The binder covers a surface of a Bola-like protein from Agaricomycetes where helices lie beside β-strands and their connecting loops.

Target sequence: MPVSLEALDQALRNALPISHLEIVDQSSGCGESYGVLIVSEAFEGKMTLARHRMVNELLKDQIAQMHAFSQKTLTPKQYVAQQAKEAAPQAGVWILTTSH

Starting nanobody: QLQLVESGGGLVQPGGSLRLSCAASGFLSDFYFMAWVRQPHGKGLEYIATIDYDGIEKWYSDSVKGRFTISRDNAKNTLYLQMNSLKPEDTAMYYCAKTWFGKSGEFTIDYKGQGTQVTVSS

This is the structural model for those sequences.
Amino acid sequence: MPVSLEALDQALRNALPISHLEIVDQSSGCGESYGVLIVSEAFEGKMTLARHRMVNELLKDQIAQMHAFSQKTLTPKQYVAQQAKEAAPQAGVWILTTSH
Amino acid sequence: QLQLVESGGGLVQPGGSLRLSCAASGFLSDFYFMAWVRQPHGKGLEYIATIDYDGIEKWYSDSVKGRFTISRDNAKNTLYLQMNSLKPEDTAMYYCAKTWFGKSGEFTIDYKGQGTQVTVSS
């Protein structure tokens, strides 16, 4: 059974201290491929691959049910820095939040 | 629709330089690791450079380390490969690839472009 966006959101928040989370269903709503932006202080001091391995292990049961799972893993400082560089708003780029 | 379009290949003399570009569309490339892979005639694909989604961490094969530089411009959704000190053994079809970190800790090609030919010859 495909992983719902809500189940993925819940699993991430249960596993990590999250200050910001964005989830994109990349499978046209089928729940088989997700991209996530995860902002967490738990990533501090870790290189990008180490962050990805950490998330893969924490979510292994959910990821095993997916076709693909891509992630962007930032510290809060990195997220603030990214927001300061952010260019014009993109129509058609939308962000799913945890406020179900 | 998802596309990766490579350009910048051509014929160059040994010791020369080329800069490859890869225009991405149909997805937000900054959610992915991006890579350049190459295929010499009659041989398999070789990963040569990988870059993380914000361009800070980069990985190179030993065969190109010190000579090639991978970079990305996320505002333009574009990936680059600067190739310096080219050698005849660098002759190959070069592909850019959208990759993801697999469940078992390997990089997996999700999609690659049609490629651009690089020929290093006198």

Nanobody residues are numbered sequentially, not by an antibody scheme, and CDR1, CDR2 and CDR3 are its binding loops. Every structure and effect on binding here is a computed estimate, presumably reasonable but never measured. Each mutant is made from and compared with the parent, the best design so far.

## Charge in CDR2

Problem: What happens when Y53D and E57M relocate a negative charge in CDR2?

Solution: The mutant ranks lower. It loses an aromatic ring and gains a flexible methionine, but neither it nor the parent is placed reliably on the target, so contacts offer no explanation.

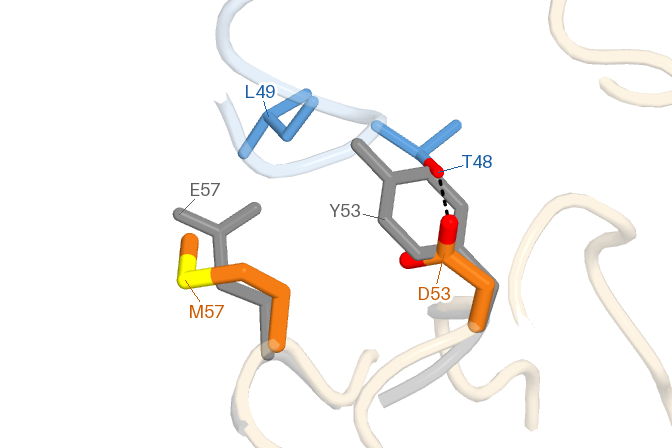
Y53D and E57M near target T48 and L49, with the old binder laid onto the new pose, old side chains gray, new ones orange and target residues blue. These views use one predicted model apiece and draw its polar contacts as dashes; the text goes by what most predictions agree on, which may be fewer bonds.

## An acid at 31

Problem: How does F31E, a ring exchanged for an acid in CDR1, fare?

Solution: Predicted binding is reduced. Glutamate is costlier to bury than phenylalanine, though without a dependable pose that reason is conjecture.

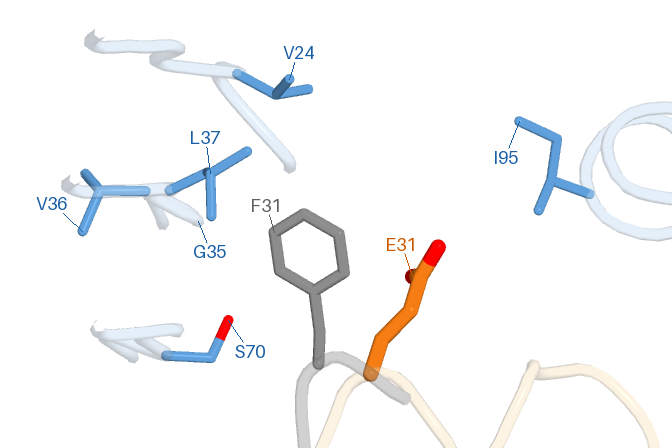
F31E with target G35, V36, L37 and S70.

## The hydroxyl at 53

Problem: What does Y53F do by removing just a hydroxyl from CDR2?

Solution: It is predicted to be deleterious. The ring remains, suggesting that the hydroxyl contributes, but both poses are too uncertain to identify a partner.

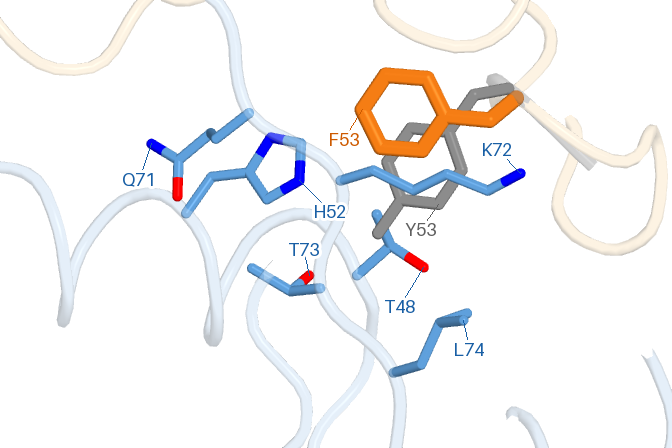
Y53F with target H52, K72 and T73.

## Three rings and an acid

Problem: What follows from F33S in CDR1, Y53H and E57I in CDR2, and W59M just beyond it?

Solution: The combination ranks lower. Three large aromatic side chains shrink and an acid becomes nonpolar. Placement stays uncertain, and no single substitution can be blamed.

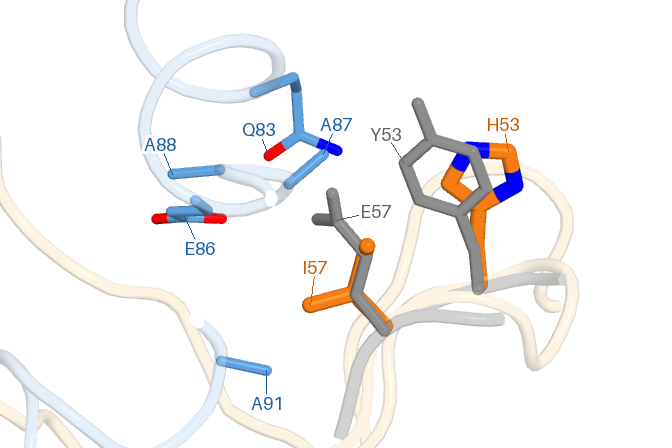
Y53H and E57I near target Q83, E86 and A87, with the old binder overlaid on the new pose.

## Smaller residues at 33 and 54

Problem: How do F33N and D54G, a polar amide in CDR1 and a flexible glycine in CDR2, affect the complex?

Solution: They are predicted to destabilize it. No trustworthy pose emerges to show why.

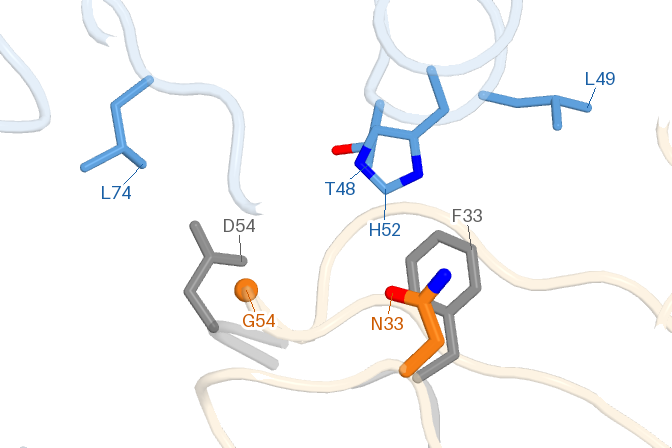
F33N and D54G with target T48, L49, H52 and L74.

## Arginine at 101

Problem: What is the effect of F101R in CDR3?

Solution: The mutant ranks lower, and the starting design remains the parent. A charged chain may be a poor substitute for a hydrophobic ring, but neither model is secure enough to confirm this.

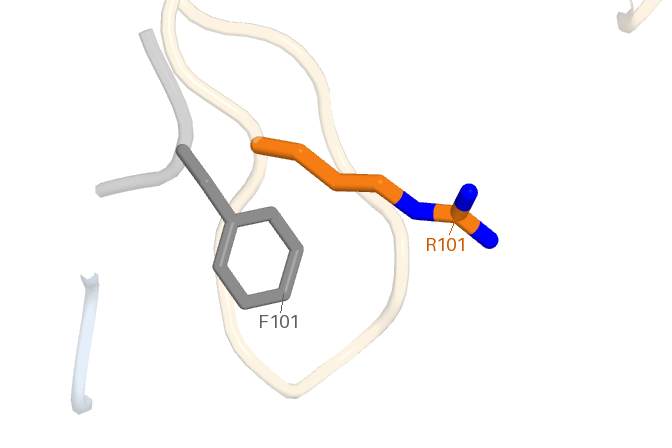
F101R, with the old binder laid onto the new pose and no target residue close enough to draw.

## Two changes in CDR3

Problem: What if W100Y shrinks an aromatic side chain while E106R reverses a charge?

Solution: Predicted binding is greatly improved, and this mutant becomes the parent. The nanobody now has a well-defined pose, with its Y100 against target strand residues F69 and S70. Binder R106 makes no consistent contact. The smaller ring may fit the strand better, but the charge reversal could act indirectly, so the credit cannot be divided.

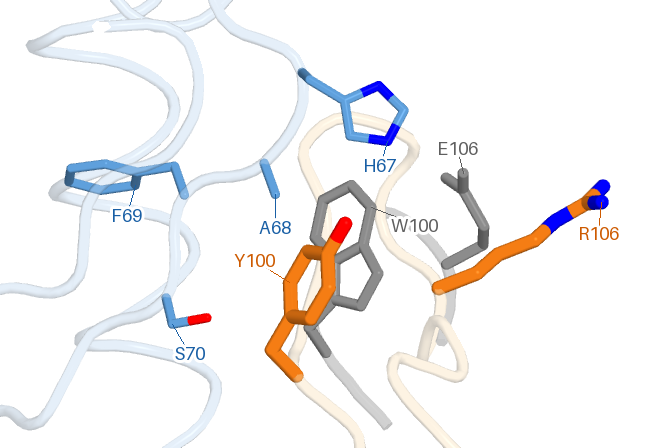
W100Y and E106R with target H67, A68, F69 and S70.

## CDR1 and the ring at 100

Problem: How do L28K, S29G and F33I in CDR1 perform together with Y100F?

Solution: The mutant ranks higher, and all four are carried forward. Binder F100 reaches target A68 as well as F69 and S70, perhaps because a ring without a hydroxyl suits this largely nonpolar patch. Binder positions 28 and 29 give up glancing contacts with target W94, and I33 only grazes target T48, L49 and H52, where F33 packs.

The pose also moves: the binder's F101 backbone gains a hydrogen bond to target N56, while its K103 loses target I63 and M66. No substitution is isolated as the cause.

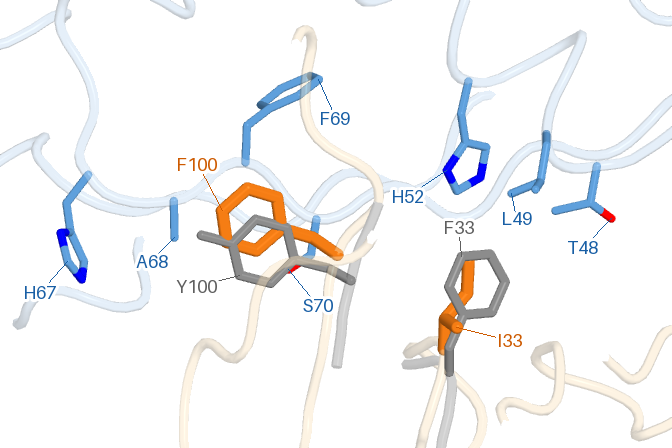
Y100F and F33I with target T48, L49, H52, A68, F69 and S70.

## Charge reversal at 28

Problem: What does K28D do in CDR1?

Solution: It is predicted to be strongly deleterious. The parent's K28 has no consistent partner, whereas D28 lies near target E86, where the two acids probably repel. The nanobody repositions, and its F31 leaves target G35 and V36 for contacts with K72 and Q82.

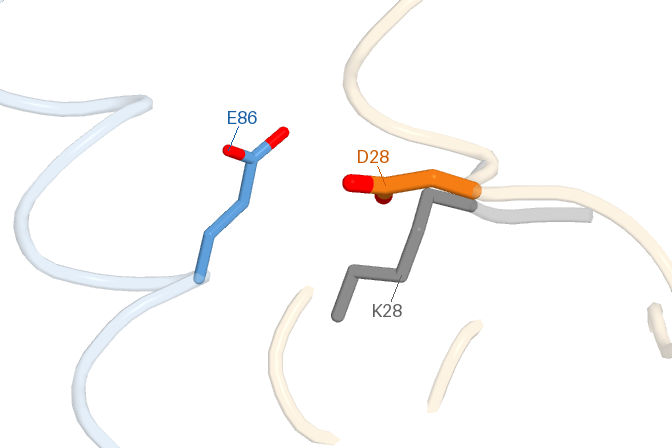
K28D near target E86, with the old binder overlaid on the new pose.

## A branched chain at 100

Problem: How does F100I, which keeps this CDR3 position hydrophobic, compare?

Solution: It ranks far lower. Binder F100 rests on target A68, F69 and S70, but I100 finds no lasting contact, suggesting that the ring's reach and flat shape matter. In the altered pose, binder F31 loses target G35 and V36, and binder W59 loses target L49.

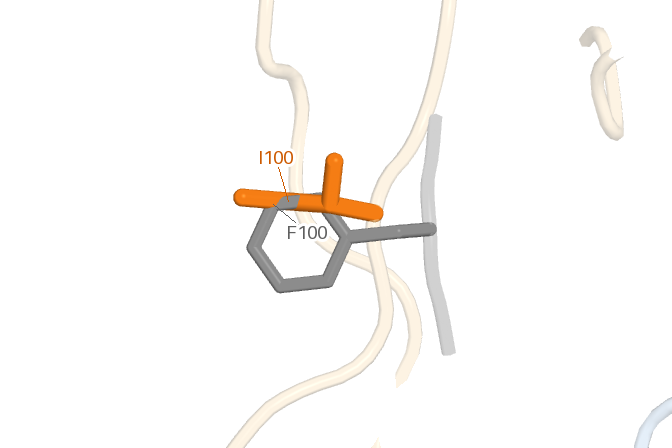
F100I, with the old binder laid onto the new pose and no target residue within drawing range.

## Positions 28 and 100 together

Problem: What happens when K28D is paired with F100Y?

Solution: Predicted binding is sharply reduced. Binder D28 again approaches target E86, and binder Y100 merely brushes target S70. The displaced nanobody gains a salt bridge from its D30 to target K85 but loses packing through its F31 and W59. K28D alone already ranks far lower, so the tyrosine's share is unclear.

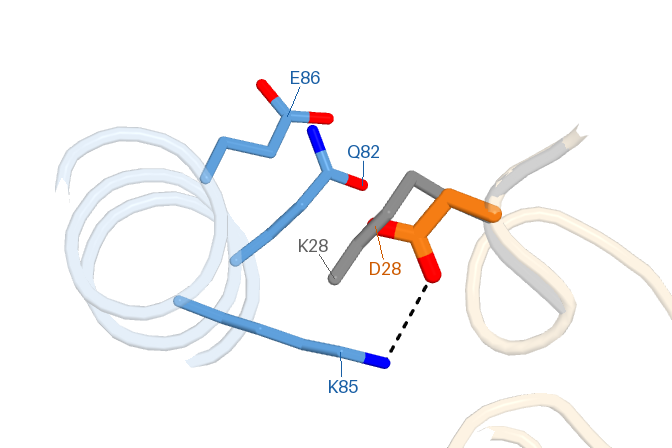
K28D near target Q82, K85 and E86, with the old binder overlaid on the new pose.

## Polar residues at 33 and 100

Problem: What do I33R in CDR1 and F100Q in CDR3 do?

Solution: They are predicted to destabilize the complex greatly, leaving no reliable pose. Glutamine removes the ring that covers target A68 to S70, and arginine adds bulk and charge where isoleucine skims target T48, L49 and H52. Either could be responsible.

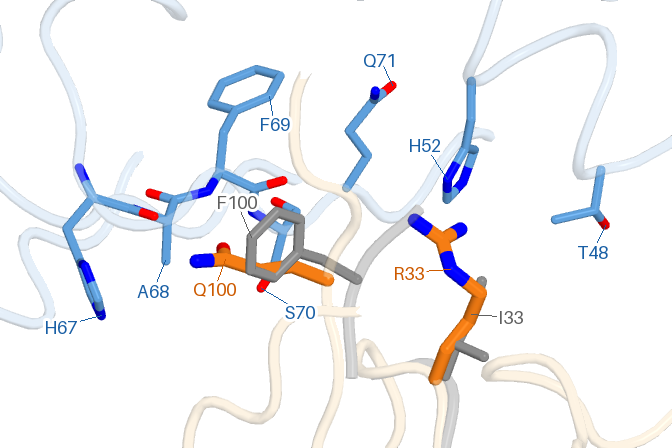
I33R and F100Q laid onto the parent's pose, near target T48, H52, F69 and S70.

## Across all three loops

Problem: Where does a mutant with D30S, Y32F, E57H and F100V rank?

Solution: It ranks far lower, and its placement is unresolved. In the parent, Y32 hydrogen-bonds to target Q26 and E57 to target T48. Phenylalanine cannot make the first bond, histidine may not reproduce the second, and valine lacks F100's ring. These losses may outweigh any relief from removing binder D30's charge near target E86.

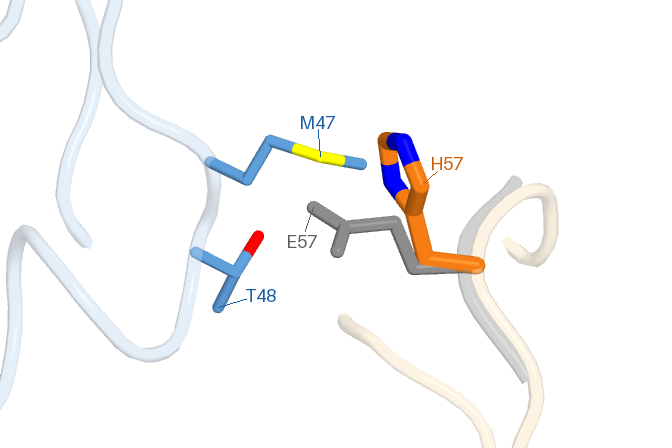
E57H laid onto the parent's pose, beside target M47 and T48.

## Three phenylalanines and a lysine

Problem: What comes of K28L and F31Y in CDR1 with F101Y and F107T in CDR3?

Solution: The set is predicted to be highly deleterious, and the pose becomes uncertain. The parent's F31 lies on target G35, V36 and L37, its F101 on target L49, H52 and R53, and its F107 on target L49. Hydroxyls may be costly to bury at these sites, but the individual effects are not separated.

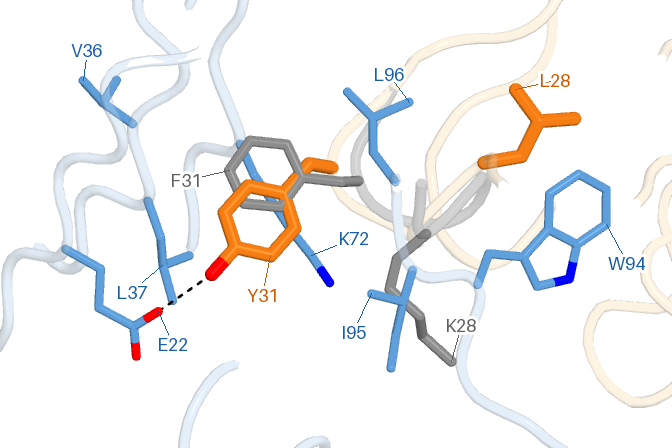
F31Y and K28L with target V36, L37, K72 and W94.

## The acids at 30 and 57

Problem: What if D30T and E57L neutralize one acid each in CDR1 and CDR2?

Solution: Predicted binding is greatly reduced, with no convincing pose. Binder D30 bonds to target K72 through its backbone, which threonine could also do. Binder E57 lies against target M47 and hydrogen-bonds to both the side chain and backbone of T48. Leucine's side chain cannot form those bonds, making it a plausible but unproven cause.

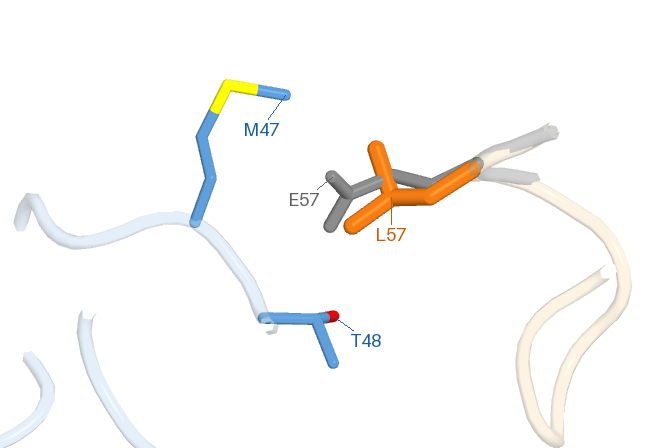
E57L laid onto the parent's pose, beside target M47 and T48.

## A ring at 29

Problem: How does G29F, adding a bulky side chain to CDR1, fare?

Solution: It is predicted to be beneficial and gives the new parent. Neither residue touches the target consistently, so direct contacts do not explain the gain. Elsewhere, binder D52 gains a hydrogen bond to target T48, and binder K103 settles against target I63. Replacing a flexible glycine may help by restricting the loop's shape.

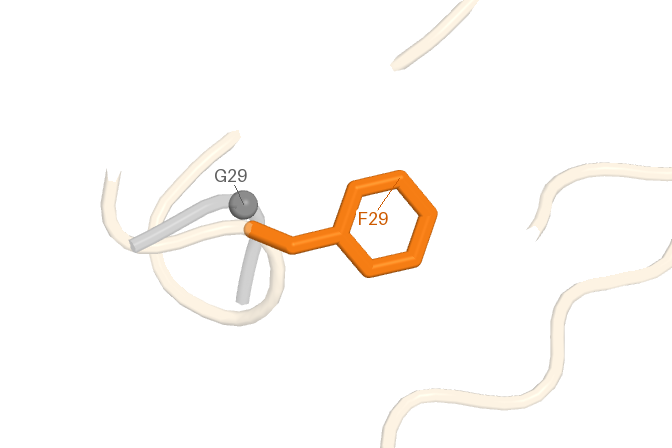
G29F, with no target residue close enough to draw.

## Size and polarity

Problem: What results from F31I in CDR1, D52T and Y53N in CDR2, and F107Y in CDR3?

Solution: The mutant ranks far lower, so the parent stays. Binder F31 spans target G35, V36, L37, K72 and W94, whereas I31 meets only S70 and K72. Binder Y53 hydrogen-bonds to target H52 and T73, while N53 bonds to the target's Q71 backbone instead. Binder T52 trades a hydrogen bond to target T48 for packing, and binder Y107 trades packing on target L49 for a bond to N56. The pose changes, and the new contacts apparently fail to compensate.

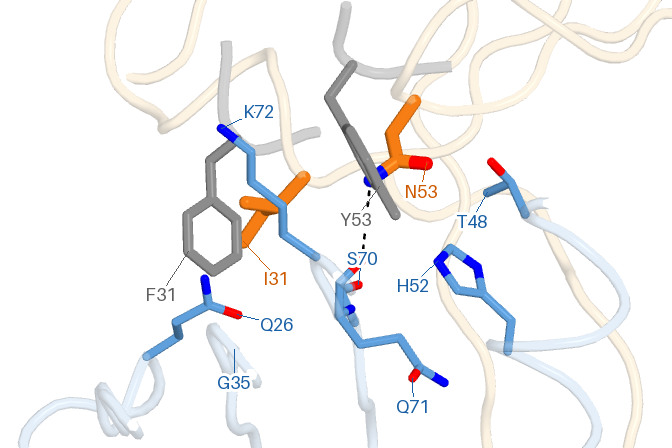
F31I and Y53N with target G35, H52, S70, Q71 and K72.

## What the target favors

The best design overall carries L28K, S29F, F33I, W100F and E106R. It ranks far higher than the start, and its interface is predicted with confidence.

Final nanobody: QLQLVESGGGLVQPGGSLRLSCAASGFKFDFYIMAWVRQPHGKGLEYIATIDYDGIEKWYSDSVKGRFTISRDNAKNTLYLQMNSLKPEDTAMYYCAKTFFGKSGRFTIDYKGQGTQVTVSS

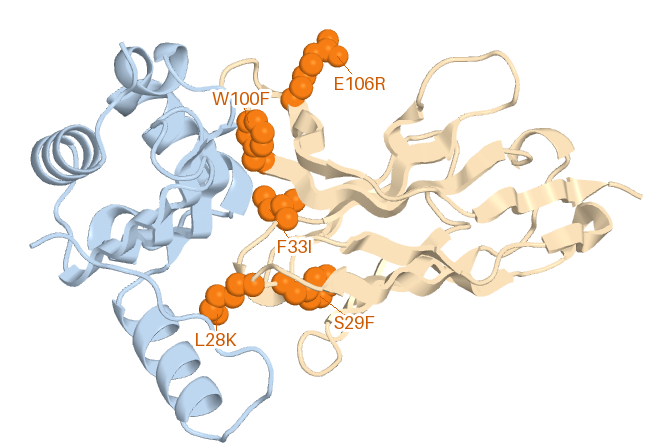
The final complex, with the target pale blue, the binder pale orange and side chains that differ from the start as orange spheres.

The predictions favor an aromatic core on the binder: F31 and F100 on the target's strands, and W59, F101 and F107 on the helix around target L49. Around that core they favor specific polar partners: binder Y32 for target Q26, binder Y53 for target H52 and T73, and binder D52 and E57 for target T48. The binder backbone at 101 and 102 bonds to target N56. Binder K28 forms a salt bridge with target E86 in the final model, and phenylalanine is preferred to glycine at 29, apparently indirectly.

On the binder, the predictions disfavor an acid at 28 or 31, arginine at 101, removal of the hydroxyl at 53 and loss of the ring at 100. Replacing E57 also looks unfavorable, though that evidence comes only from combined substitutions.